# Changing a minibinder against molybdopterin converting factor subunit 1

The target is molybdopterin converting factor subunit 1 from Alteromonas.

Target sequence: MQVSVQFFAQLREQLGCQRVRIEVTDPASMKDVKDALARHFPDQADVFDSPLLMACNQQLVDGSHQVNASDELALFPPVTGG

Starting binder sequence: PSHLSESTRDALDLLALIFFKEQRRKGEPITDDAFVAFLDELGMLGPEADEVIAHSKAALKRIKAQQ

Co-folded model of the target and the binder:
Amino acid sequence: MQVSVQFFAQLREQLGCQRVRIEVTDPASMKDVKDALARHFPDQADVFDSPLLMACNQQLVDGSHQVNASDELALFPPVTGG
Amino acid sequence: PSHLSESTRDALDLLALIFFKEQRRKGEPITDDAFVAFLDELGMLGPEADEVIAHSKAALKRIKAQQ
């Protein structure tokens, strides 16, 4: 399935894009989405191992949260995390 | 003029909506002070805290007015 992920704040600037659509294997968790993003952006793969805030359909979630293809996914870093 | 990037303002707008929905679901107060504490715990205040707080309060006020 394909999922759409939006990037915010320093993450958007670091990746050079506002959003991406990526393929993940159904069923998928937010962790699986982060792993797929690390493969999609191999030059910045380490950024996805750092602390990130994650949201699904306007709700903060953790890596165990199950996602669907229609979900609105967002990632952004904490500002103090630099 | 704002010193916050568009990308940061978009993030704060999303966080205001997230905070509003979380507080409603939990039955907890939807106040500026609670939202500032929420942002602080997430590490979103940073060195431009005054501008972050001002933008975030305005965003929360707009969301409250739509309900």

All structures and binding outcomes here are computed predictions, not laboratory measurements.

## S5Q

Does S5Q send predicted binding up, send it down, or leave it flat? Up, by a large margin. The binder's loop residue S5 only grazes target E13, whereas the longer glutamine packs against it, which probably explains the gain. Binder M44 also picks up target F76. This design becomes the template, the running best on which each round builds and against which it is judged.

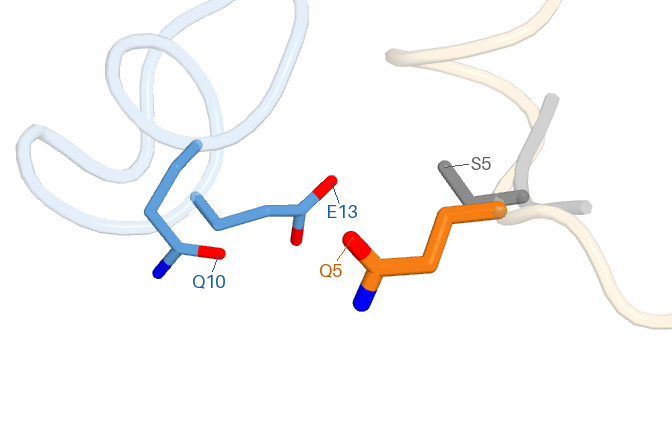
S5Q beside target Q10 and E13, with the old side chain gray, the new one orange and target residues blue. The close-ups each come from a single predicted structure, whose polar contacts are dashed; the discussion ignores those that don't recur across predictions.

## E22R and K57I

Do E22R and K57I weaken predicted binding? No, they strengthen it, and both join the template. Binder positions 22, in helix 1, and 57, in helix 3, make no lasting contact with the target before or after. The contacts do not explain the gain, and neither change can be credited alone.

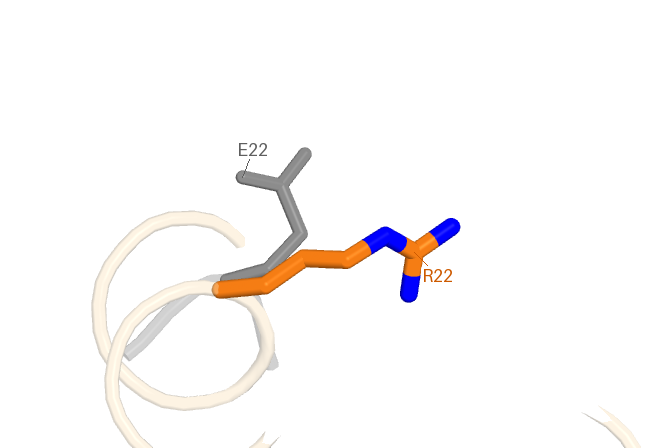
E22R, with no target residue near enough to draw.

## G43H

Is it true that G43H leaves modelled binding unaffected? No, it drops, so glycine stays. The backbone of binder loop residue G43 hydrogen-bonds to target V79 and T80, while histidine keeps only the V79 bond. Glycine allows backbone angles that other residues find costly, which may help this loop lie along the target.

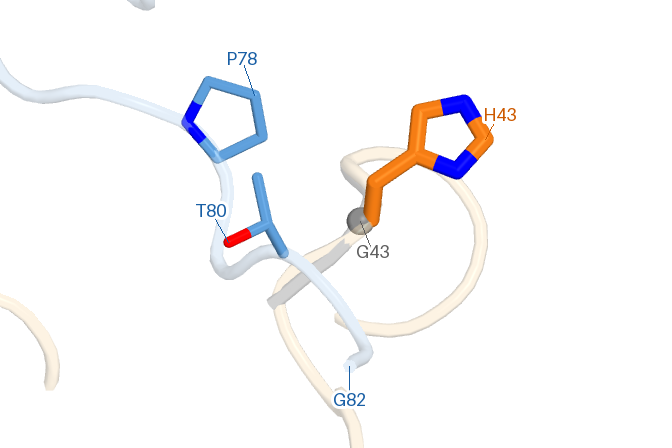
G43H near target P78, T80 and G82.

## Q5L

Might Q5L make this a weaker binder in the prediction? Not weaker, just about equivalent, and the template keeps Q5. Leucine rests against target E13 as glutamine does, and binder A11 gains contact with target F76. Since leucine's side chain cannot hydrogen-bond, packing appears to be what counts at this loop position.

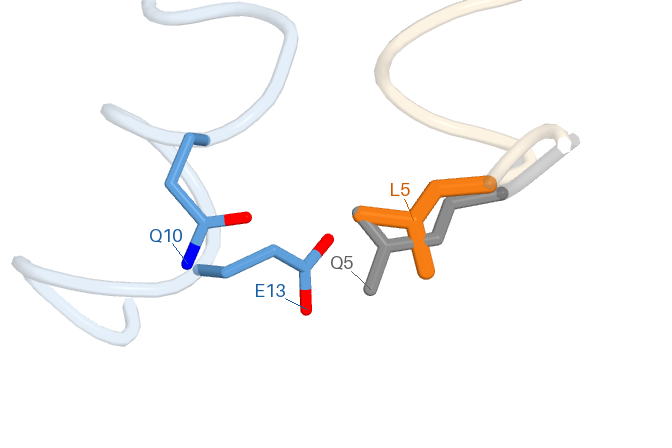
Q5L beside target Q10 and E13.

## R25Y and L42I

Are R25Y and L42I a predicted gain, loss, or wash? A large loss, and neither is kept. In binder helix 1, R25 lies against target Q59, but tyrosine finds no steady partner. In helix 2, L42 touches target L53 and L60, while isoleucine, which branches nearer the backbone, reaches only L53. Either lost contact, or both, could be responsible.

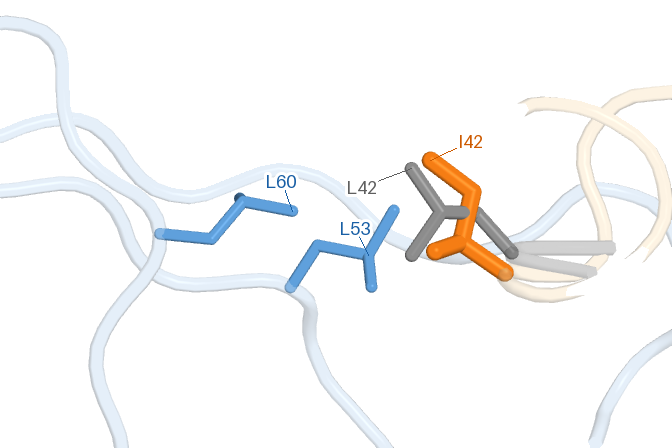
L42I with target L53 and L60.

## Q5N

Up, down, or flat: where does Q5N take computed binding? Far down, so Q5 stays. Asparagine, one carbon shorter, hydrogen-bonds to target E13 instead of packing against it. Taken with the leucine result, this suggests that an exposed hydrogen bond, competing with water, is a poor substitute for that packing.

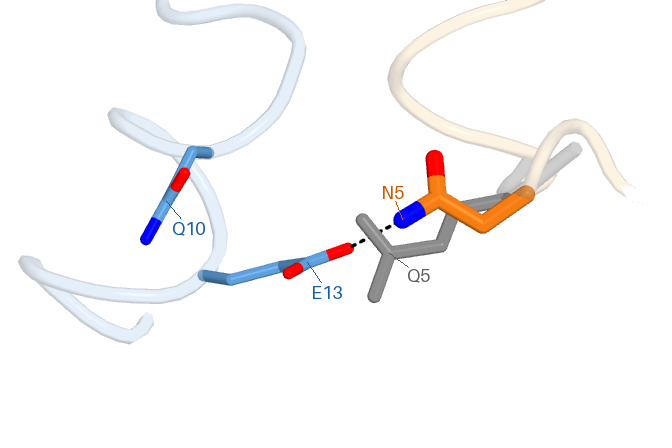
Q5N beside target Q10 and E13.

## Q5S and K26E

Would Q5S with K26E leave predicted binding unaffected? No, it falls sharply, and both are discarded. Like asparagine, serine trades packing against target E13 for a hydrogen bond. Binder position 26, in helix 1, has no stable target contact with either charge. The first round makes Q5S the likelier cause, though K26E may contribute.

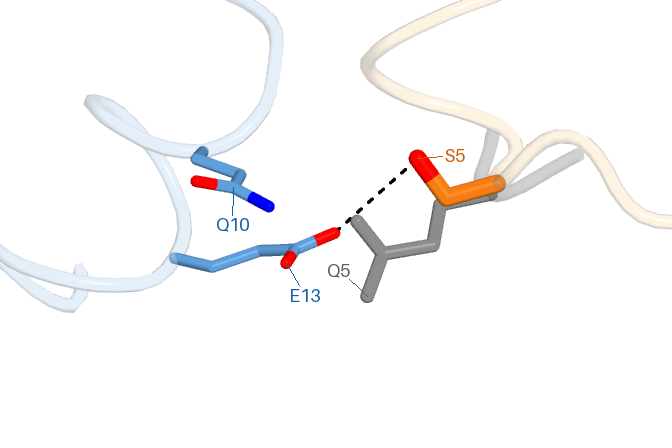
Q5S beside target Q10 and E13.

## K21Y and M44I

Could K21Y and M44I make for a weaker binder? Yes, a much weaker one is predicted, and the template stands. In binder helix 1, tyrosine loses the hydrogen bond and packing that K21 makes with target Q58. In the binder's loop, flexible M44 spans target L53, P78 and V79, while the shorter, branched isoleucine reaches only V79.

Binder G43 also loses its backbone bond to target V79, and binder Q5 its packing with target E13. The two changes' effects cannot be separated.

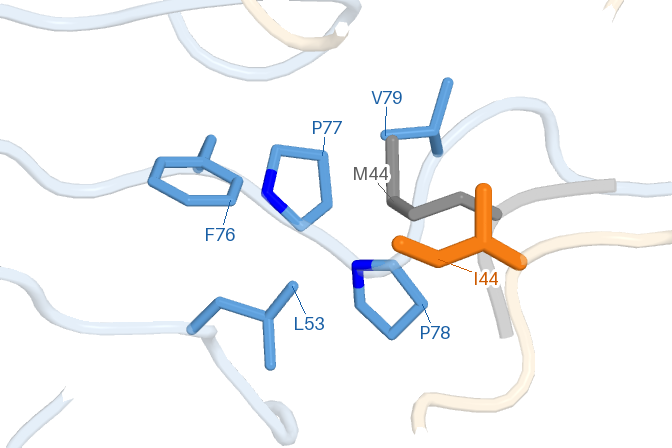
M44I among target L53, F76, P77, P78 and V79.

## S7G and D10E

A quick check on S7G with D10E: gain, loss, or wash? A heavy predicted loss, so neither helix 1 change is kept. Binder S7 packs against target A9 and R12 and hydrogen-bonds to target E13 and the A9 backbone. Glycine retains only the backbone-to-backbone bond with A9.

Binder E10 preserves aspartate's packing with target F8 and salt bridge to target R12. Elsewhere, binder Q5 loses target E13 and binder A11 gains target F76. The contacts point toward S7G, although this round does not isolate it.

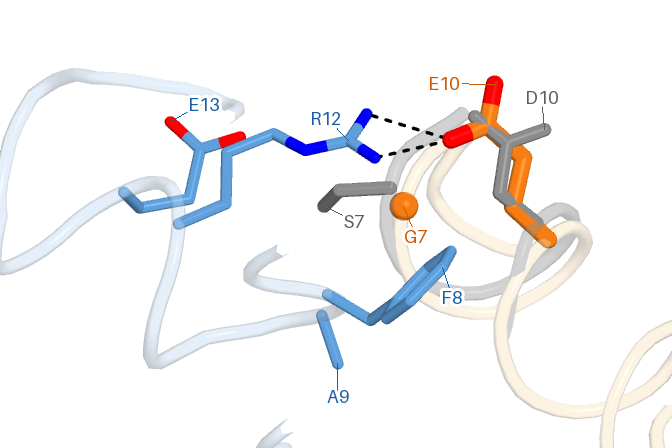
S7G and D10E with target F8, A9, R12 and E13.

## D10I

Is predicted binding up, down, or flat with D10I? Down steeply, and D10 remains. Isoleucine lacks the negative charge with which this helix 1 aspartate pairs with target R12 while lying against target F8. Losing that salt bridge is a plausible cause, but the variant cannot be placed reliably on the target, so its contacts are unknown.

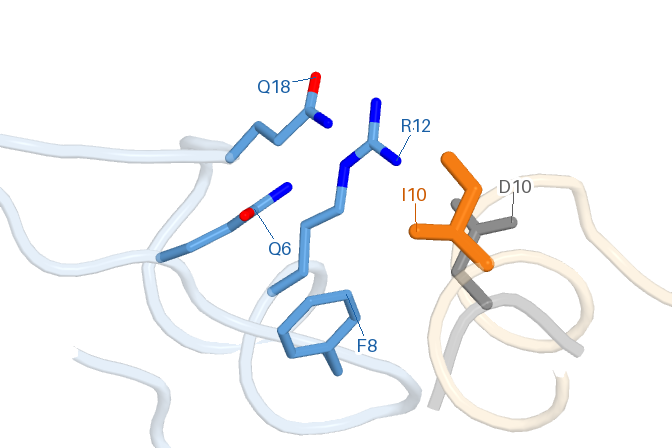
D10I with target Q6, F8, R12 and Q18.

## I18M

Does I18M weaken modelled binding? Yes, greatly, so the template keeps I18. This helix 1 isoleucine sits against target Q58 and L60. Methionine is also nonpolar, but longer and more flexible, so a compact branched shape may matter. That reading is tentative, because the variant's modelled complex is too uncertain to interpret.

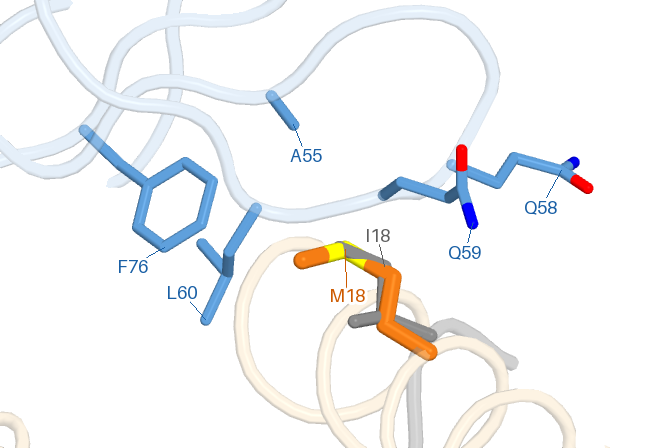
I18M among target A55, Q58, Q59, L60 and F76.

## F38M

Is it true that F38M leaves predicted binding unaffected? Yes, essentially, and F38 stays in the template. The phenylalanine in binder helix 2 touches target L60, whereas methionine makes no persistent target contact. That particular contact therefore seems dispensable.

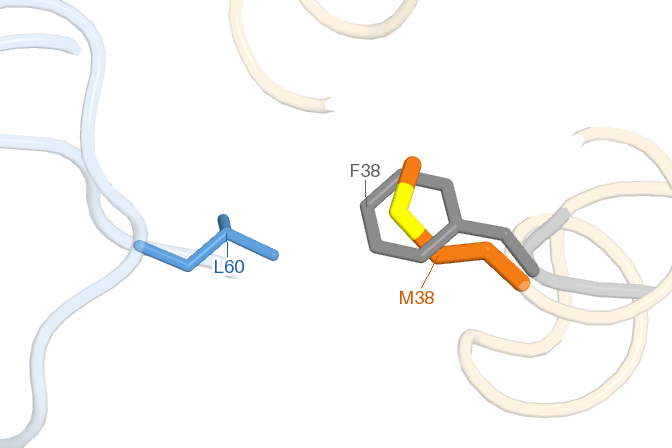
F38M near target L60.

## L42F

Might L42F give a weaker binder? Yes, far weaker in the prediction, and it is set aside. Phenylalanine in binder helix 2 meets target L53 and L60 just as leucine does, but binder Q5 loses its packing with target E13. The local contacts do not explain the drop; perhaps the bulkier ring shifts how the binder sits.

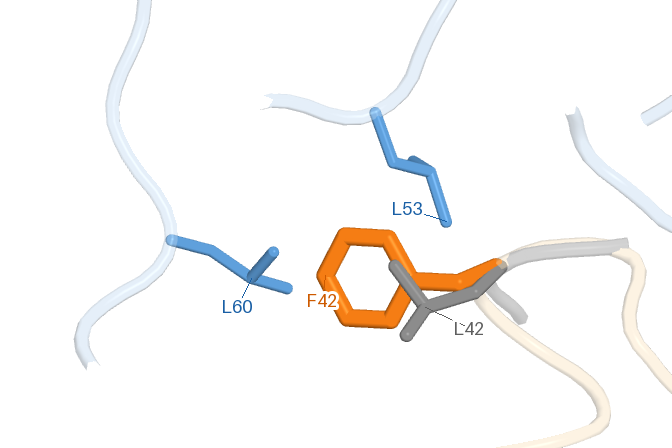
L42F with target L53 and L60.

## L42R

Gain, loss, or wash for L42R? A large computed loss, so leucine stays. Arginine still touches target L53 and L60, and binder A11, L14 and I18 all gain contact with target F76, while binder Q5 loses target E13. Placing a long, charged side chain against nonpolar leucines probably costs more than the added packing returns.

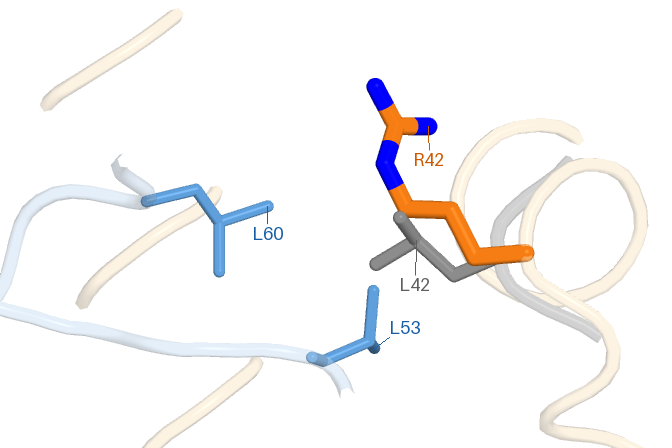
L42R with target L53 and L60.

## A11S

Does A11S move expected binding up, down, or not at all? Far down, and alanine is retained. In binder helix 1, A11 packs against target F8, while serine only brushes target F8, A9 and F76. Packing between binder Q5 and target E13 also disappears. A hydroxyl likely suits this nonpolar patch poorly, since it must shed water with no evident hydrogen-bond partner.

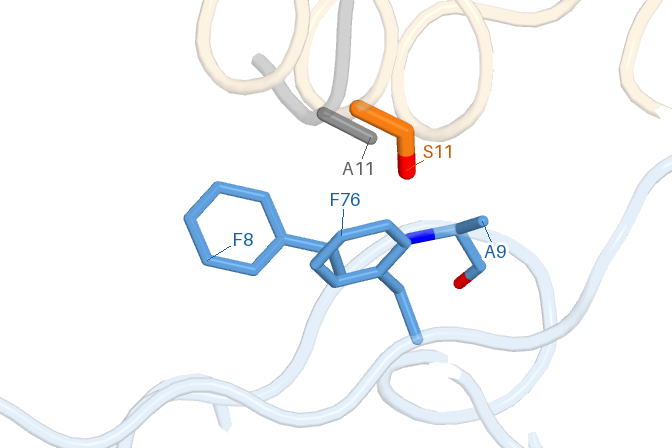
A11S among target F8, A9 and F76.

## F38L

Does F38L weaken predicted binding? Yes, severely, and the template is unchanged. Leucine loses the contact with target L60, and binder Q5 stops packing against target E13. Methionine gives up L60 without penalty, so that loss alone is no explanation. Branched leucine may fit less well around binder helix 2 than a flat ring or a pliable chain.

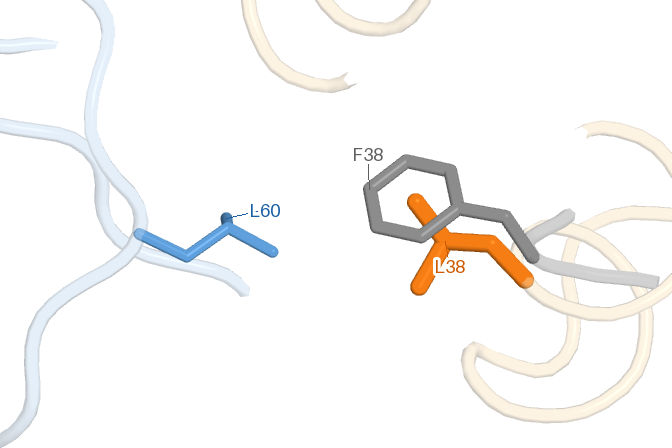
F38L near target L60.

## S7F

Would modelled binding be unaffected by S7F? No, it drops a long way, so S7 stays. Phenylalanine gives up serine's hydrogen bonds to target A9 and E13 and its packing with target R12, and merely skims A9. Binder A11 and L14 gain target F76, while binder Q5 loses target E13 and binder M44 loses target P78. The ring seems too large for this spot and may displace the binder.

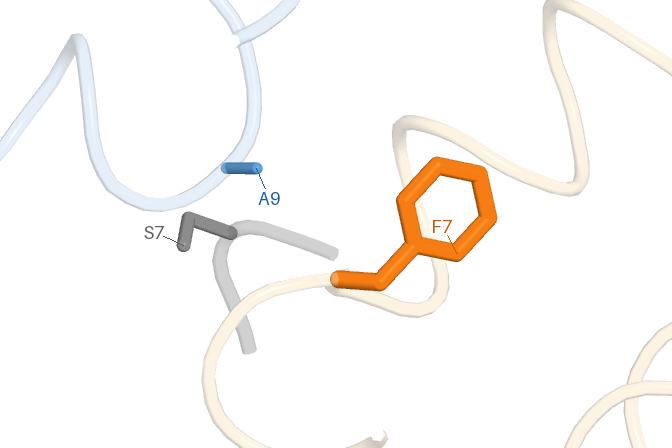
S7F near target A9, with the old binder laid onto the new pose.

## E48Y

Could E48Y make this a weaker binder? Not weaker; it is predicted to be stronger, in fact, and joins the template. Neither residue at this binder loop position holds a steady target contact. Binder A11 gains target F76, but that also happens in rounds that bring no benefit, so the contacts leave this gain unexplained.

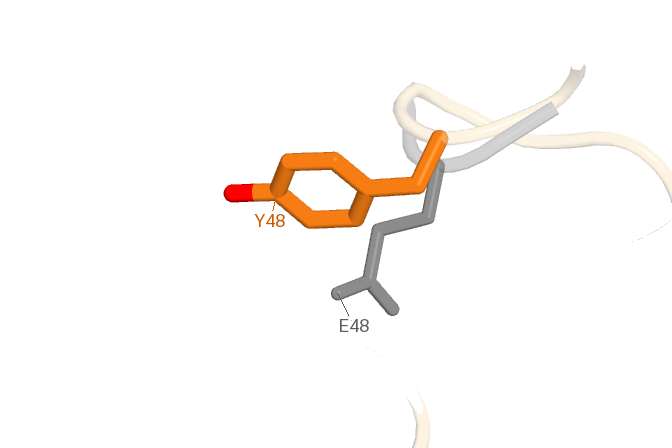
E48Y, with no target residue near enough to draw.

## S7G

Is S7G on its own a gain, loss, or wash? A large predicted loss, and serine is kept. Glycine again holds only the backbone-to-backbone bond to target A9, giving up serine's other contacts with target A9, R12 and E13. Binder Q5 also loses target E13. Removing this side chain is thus enough to do harm without D10E, probably through the lost contacts and perhaps a looser helix 1.

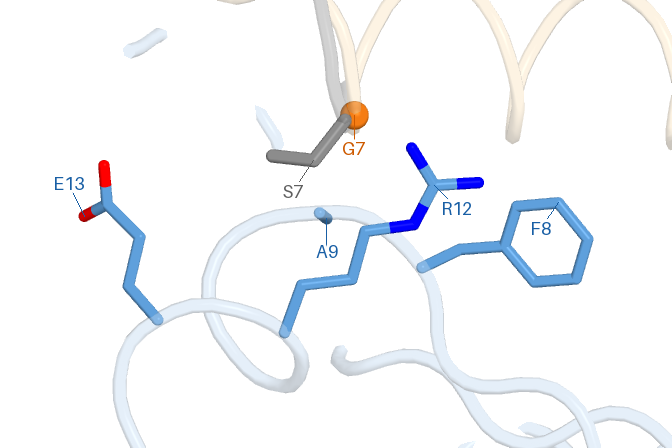
S7G with target F8, A9, R12 and E13.

## The resulting design

The best design overall carries S5Q, E22R, E48Y and K57I. Its predicted binding is far better than the starting binder's, and its interface is modelled with confidence.

Final binder sequence: PSHLQESTRDALDLLALIFFKRQRRKGEPITDDAFVAFLDELGMLGPYADEVIAHSIAALKRIKAQQ

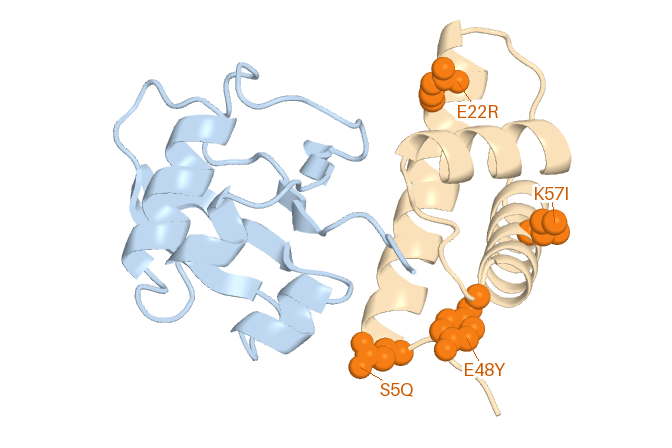
The final complex, with the target pale blue, the binder pale orange and side chains that differ from the start as orange spheres.

## What this target wants from a binder

Around target F8, A9, R12 and E13, the predictions favor a close fit. Binder position 5 needs a side chain that packs against target E13, such as glutamine or leucine, rather than serine or asparagine. Position 7 favors small, hydrogen-bonding serine over glycine or phenylalanine, position 10 an aspartate paired with target R12, and position 11 a small, nonpolar alanine.

Around target L53 and L60, shape appears to matter as well as hydrophobicity. The predictions favor binder I18 over methionine, and L42 over a ring or a positive charge. Position 38 accepts phenylalanine or methionine, but not leucine.

Along the target loop containing V79, the predictions favor glycine at binder position 43. Binder M44 beside it, and binder K21 and R25 against target Q58 and Q59, also look worth keeping, though the evidence comes only from paired changes. Positions without direct contact can bring predicted gains, but at the interface it seems best to avoid trading snug packing for extra bulk or an exposed hydrogen bond.